Q: The target is the S subunit of a bacterial restriction endonuclease, or possibly one domain of it. Its sequence is: MLRLKDICQLTDGEKRNGKGICLDAKFLRGKSSETIIEKGRFVYAGDNIILVDGENSGEVFSIPQDGYMGSTFKQLWLSSVMWKPYILAFILFYKEALRNSKRGAAIPHLNKDLFYKLPIGIPPLSEQQRITCQINNLFQLIK

The starting minibinder is: DKLEELYNKAVKLVSSIRAGNYTLESVAKNVKEIMKEARKYIKDPDLRQKFILILHAGVPGAVSGQATDEDFEELFKEAKEVLDQV

What is the site like?

A: Target helices display hydrophobic residues such as F90, F93, Y94, L138 and I142, bordered by loops around N100 and P119. The structures here are models, so every effect on binding is a prediction, not a measurement.

Q: Does the binder mutation set Q49N/K50M/V63A increase predicted binding, decrease it or leave it unchanged?

A: It decreases sharply. In the starting binder's third helix, Q49 hydrogen-bonds to target S101, K50 grazes target L114, and V63 rests against target Q134. The variant has no reliable docked model, so the loss cannot be traced to one mutation.

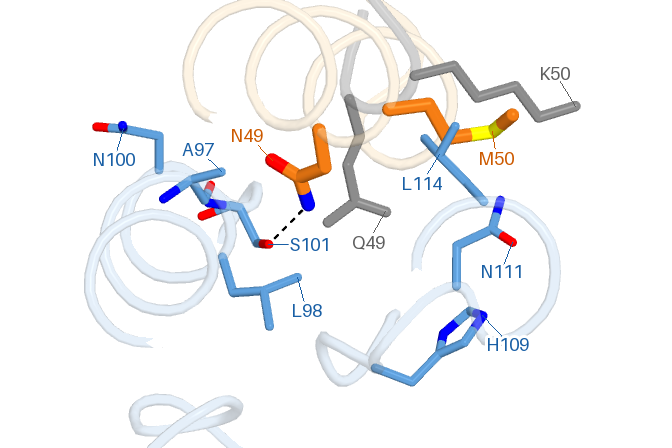
Q49N and K50M near target N100, S101 and L114, with old side chains gray, new ones orange and target residues blue. These views use one predicted model apiece and draw its polar contacts as dashes; a bond that most other predictions lack is treated as absent in the text.

Q: I'm tempted to drop R39Q/R48L/I52G. Would I miss a better binder?

A: No, it is predicted to bind about the same. Binder Q39 hydrogen-bonds to the target backbone at N100 and K102, and L48 lies against target S101 and R103, where the arginines made little contact. G52 loses most of isoleucine's contact with S101. Gains and losses may cancel, and the starting design remains the running best.

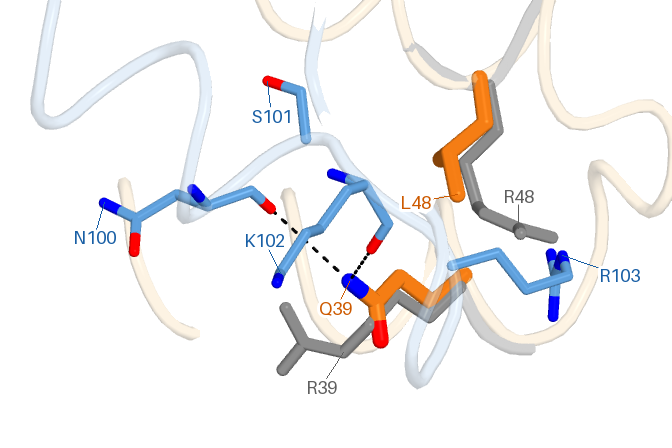
R39Q and R48L beside the target loop from N100 to R103.

Q: How would you characterise the predicted outcome of V31I/Q49I/D71Q?

A: Improved binding, and all three carry forward. Binder I31, in the second helix, keeps valine's contact with target I142. I49 gives up a hydrogen bond to target S101 but reaches A97, L98 and L114, a nonpolar patch that plausibly suits it. Q71 trades a salt bridge with target R3 for a hydrogen bond to the L2 backbone and contact with P119. The credit belongs to the set.

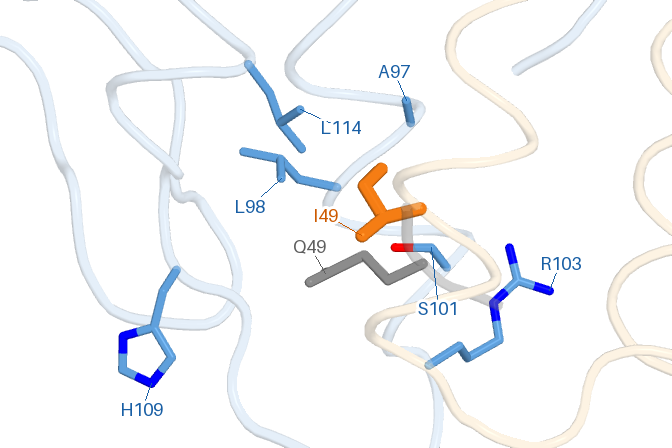
Q49I among target A97, L98, S101 and L114.

Q: Is predicted binding up, down or unchanged with D46E/L55M/E78K?

A: Far down. Binder D46 forms a salt bridge with target K102 that the longer E46 does not hold, and M55 loses leucine's faint touch on target F93. In the fourth helix, E78K turns a salt bridge with target K117 into a meeting of positive charges, a likely penalty.

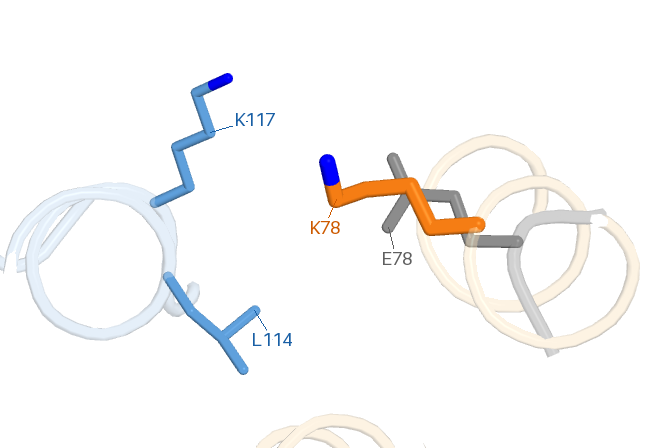
E78K near target L114 and K117.

Q: Would skipping L24F/V63Q/Q71V cost me a better binder?

A: No, predicted binding falls steeply. Binder L24 and V63 both lean on target Q134, and both become larger, while valine cannot make Q71's side-chain hydrogen bond to the target backbone. Crowding is possible, but with no trustworthy pose the cause stays open.

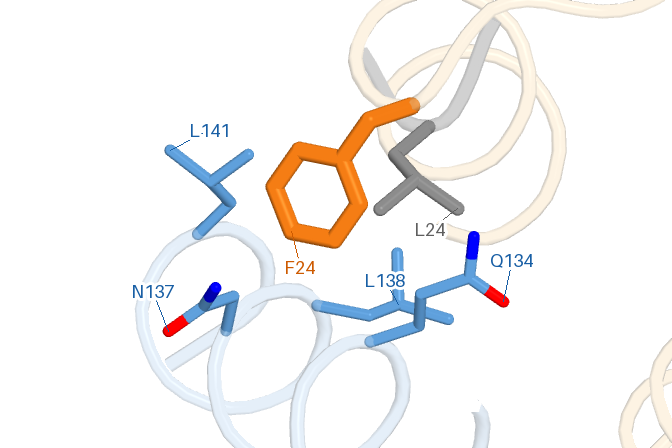
L24F beside target Q134, N137, L138 and L141.

Q: What is the predicted outcome of R39E/A57V/E74D?

A: Impaired binding. Binder V57 fits more closely than alanine against target L118 and P119. However, E39 loses arginine's hydrogen bond to the target N100 backbone, and the shorter D74 drops the salt bridge to target R3. Those losses may outweigh the added packing.

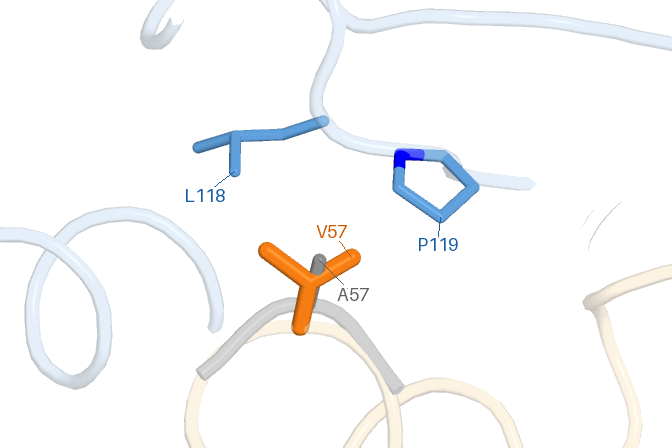
A57V next to target L118 and P119.

Q: Classify the predicted effect of K32Q/P45V/V63Y on binding.

A: Greatly decreased. Binder Q32 still touches target I142 but lacks lysine's hydrogen bond to the L141 backbone. V45 keeps proline's contact with target K102, though binder D46 loses its salt bridge there. Y63 stays on target Q134 and adds a backbone hydrogen bond to R130, while the nearby binder loop loses contact with target G121 and P119. The bulky ring may displace that loop.

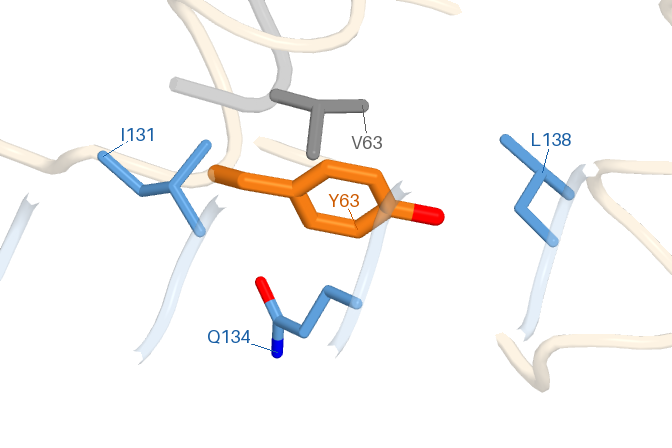
V63Y near target I131, Q134 and L138.

Q: Suppose I discard K32D/P60D/E78P. Am I losing a better binder?

A: No, it is predicted to be much weaker, and no dependable pose emerges. Binder P60 sits on target F90 and F93, where burying aspartate's charge is probably costly. The set also removes K32's hydrogen bond to target L141 and E78's salt bridge to target K117, and puts proline into a helix.

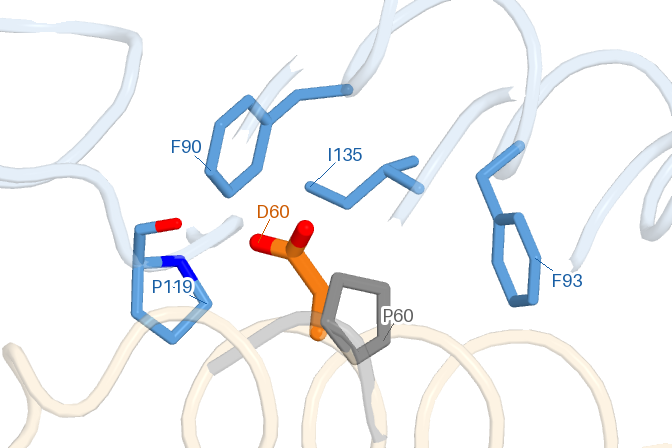
P60D near target F90 and F93, with the variant laid onto the earlier design's pose.

Q: Characterise the predicted outcome of E25Q/A28M/I31Q.

A: Severely impaired binding, without a credible docked structure. In the running best, binder E25 only brushes target L141, A28 nestles against it, and I31 meets target I142. Methionine may be too large at 28, and glutamine too polar at 31.

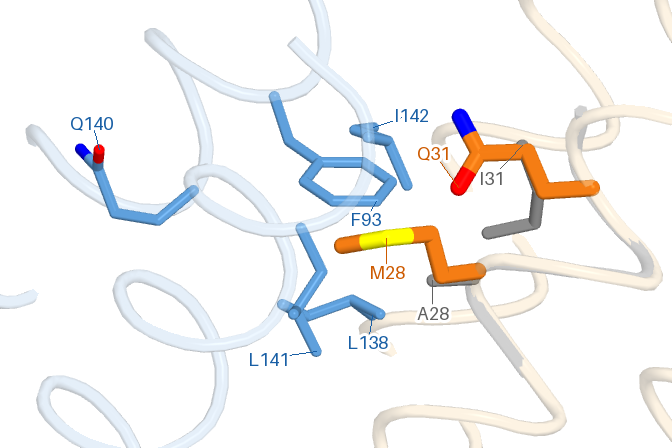
I31Q and A28M near target L141 and I142, with the variant superimposed on the earlier design's pose.

Q: Does I49V/S64D/Q71T raise, lower or preserve predicted binding?

A: It lowers it. Binder D64 keeps serine's contact with target I131 and adds hydrogen bonds to Y86 and the G121 backbone. But the shorter V49 touches only target S101, leaving A97, L98 and L114, and T71 rests on target M1 without glutamine's bond to L2. Lost reach may matter more than the new bonds.

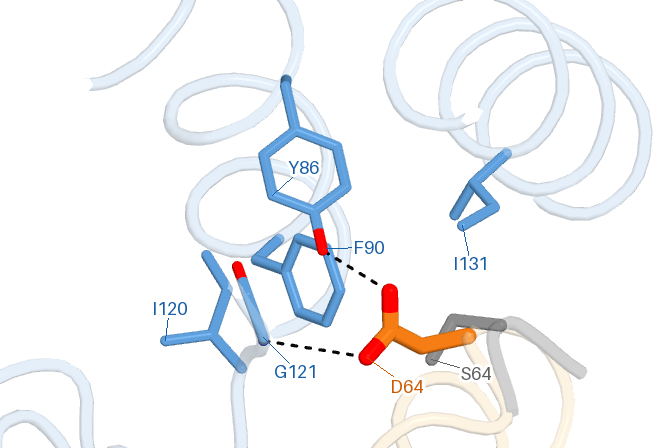
S64D among target Y86, G121 and I131.

Q: I'm inclined to leave out E25Y/I49N/T68F. Would I miss an improvement?

A: No, predicted binding declines heavily. Binder Y25 skims target L141 much as glutamate does, and F68 gains packing on target M1. N49 hydrogen-bonds to target S101 and touches K102 but abandons A97, L98 and L114. Like valine, it may be too short for that patch.

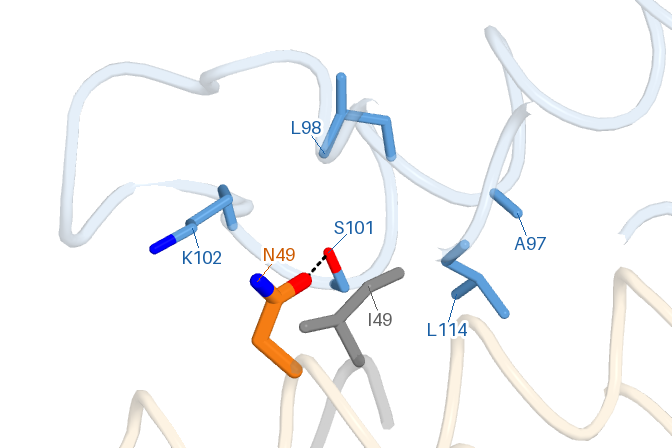
I49N near target A97, L98, S101, K102 and L114.

Q: How does R39Q/L53M/P60R fare in the predictions?

A: Binding is badly impaired. Binder Q39 loses the hydrogen bond to target N100, while M53 extends leucine's contacts to target A97 and L98. R60 bonds to the target F90 backbone and adds contact with L118 and I135. These gains don't explain the result, though arginine's charge in such hydrophobic surroundings may be expensive.

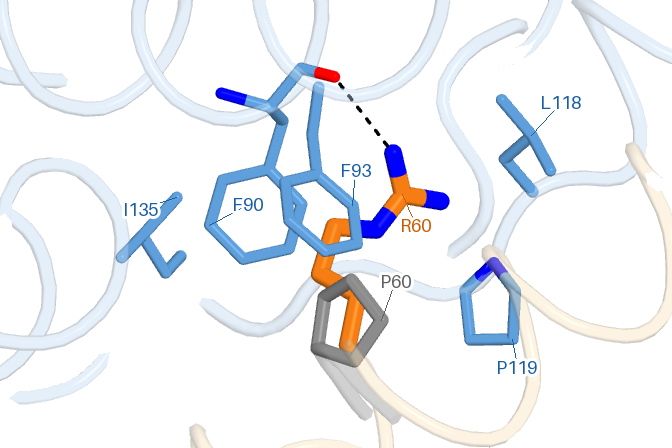
P60R among target F90, F93, L118 and I135.

Q: Is predicted binding increased, decreased or unchanged by A57E/P60Y/Q66I?

A: Increased, making this the running best. Binder Y60 keeps proline's contact with target F90 and hydrogen-bonds to Y86 and the G121 backbone, so an uncharged ring with a polar tip seems to suit this spot. E57 lies against target P119, which alanine hardly reaches, and its backbone bonds to Y94. In the binder loop, I66 keeps target G121 and P123 and exchanges I131 for M1. No single mutation can be given the credit.

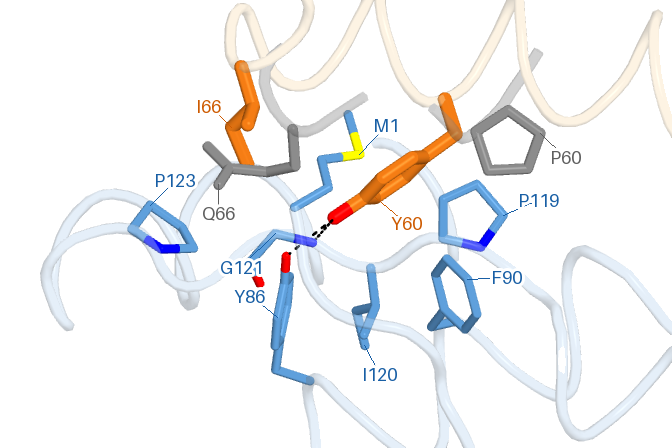
P60Y and Q66I near target M1, Y86, F90, G121 and P123.

Q: If I set aside L53F/H56F/I66A, do I pass up a better binder?

A: No, the predicted decline is large. Binder F53 and F56 both lose the contact their predecessors make with target Y94, perhaps because two phenyl rings fit poorly together. A66 leaves target G121 and P123 and only grazes M1, so alanine looks too small to cover that surface.

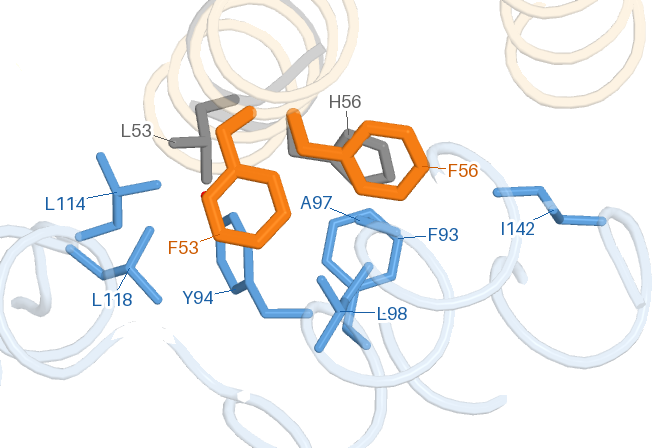
L53F and H56F facing target F93, Y94, A97 and L114.

Q: Describe the predicted outcome of A28G/Y60H/I66Q.

A: Strongly impaired binding, with no convincing pose. Binder G28 lacks the methyl that meets target L141 and may loosen its helix. H60 is probably too short to reproduce tyrosine's bonds to target Y86 and G121. Q66 replaces the isoleucine lying on target M1, G121 and P123, although earlier designs dock with glutamine there.

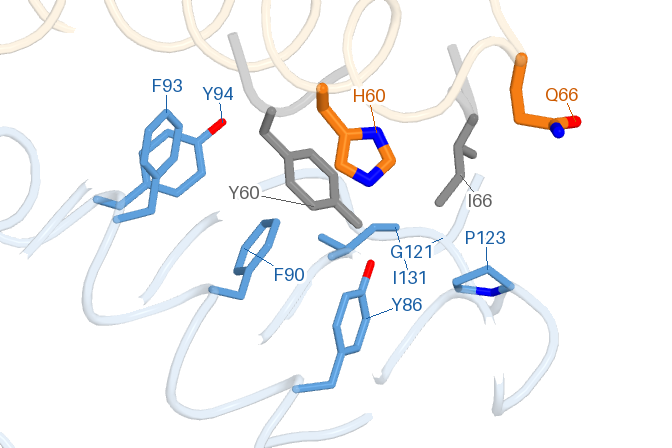
Y60H and I66Q near target Y86, F90, G121 and P123.

Q: Which way does predicted binding move with I49Q/L53V/H56M, if at all?

A: It increases, and the set is kept. In the running best, binder I49 has come to touch only target N100. Q49 hydrogen-bonds to target N111 and the backbone of A97 and L98, and contacts N100 and L114. V53 retains only target A97, releasing Y94 and L114, while M56 keeps histidine's contacts with F93 and Y94. Glutamine makes different contacts in the starting design, so the smaller neighbour at 53 may be giving it room.

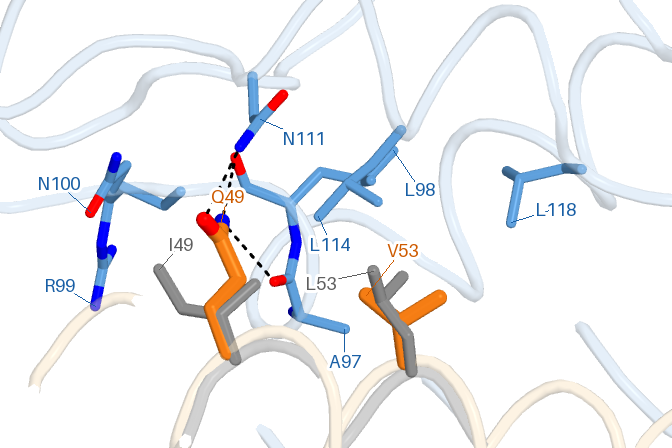
I49Q and L53V near target A97, L98, N100, N111 and L114.

Q: Which design is best overall?

A: The one from that round, which has a confidently modelled interface and is predicted to bind far better than the start. It carries V31I/L53V/H56M/A57E/P60Y/Q66I/D71Q, with glutamine restored at 49: DKLEELYNKAVKLVSSIRAGNYTLESVAKNIKEIMKEARKYIKDPDLRQKFIVILMEGVYGAVSGIATDEQFEELFKEAKEVLDQV

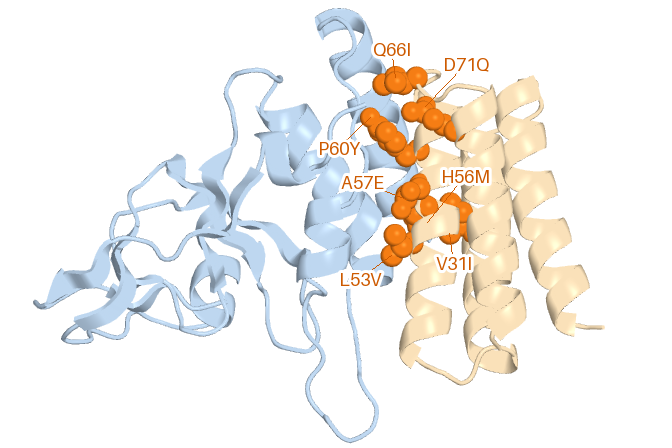
The whole final complex, with the target pale blue, the binder pale orange and side chains that differ from the start as orange spheres.

Q: What does this target want from a binder?

A: The predictions favor a hydrophobic face with well-placed hydrogen bonds, though mutations come in sets and each preference is an inference. Binder L24, V27, A28 and I31 cover target L138, L141 and I142, with K32 bonding to the L141 backbone and R39 pairing with E96. Binder M56, E57 and V59 cover target F93 and Y94.

Tyrosine is favored at binder position 60, where it packs on target F90 and bonds to Y86 and G121. Position 49 seems to need reach toward target A97 and L98, best supplied by glutamine alongside V53. Valine suits 63, against target Q134, and isoleucine suits 66, over G121 and P123.

The predictions discourage charge or histidine at binder position 60, short side chains at 49, paired phenylalanines at 53 and 56, replacing A28 or V63, and a positive charge facing target K117. Extra contacts alone do not ensure better predicted binding.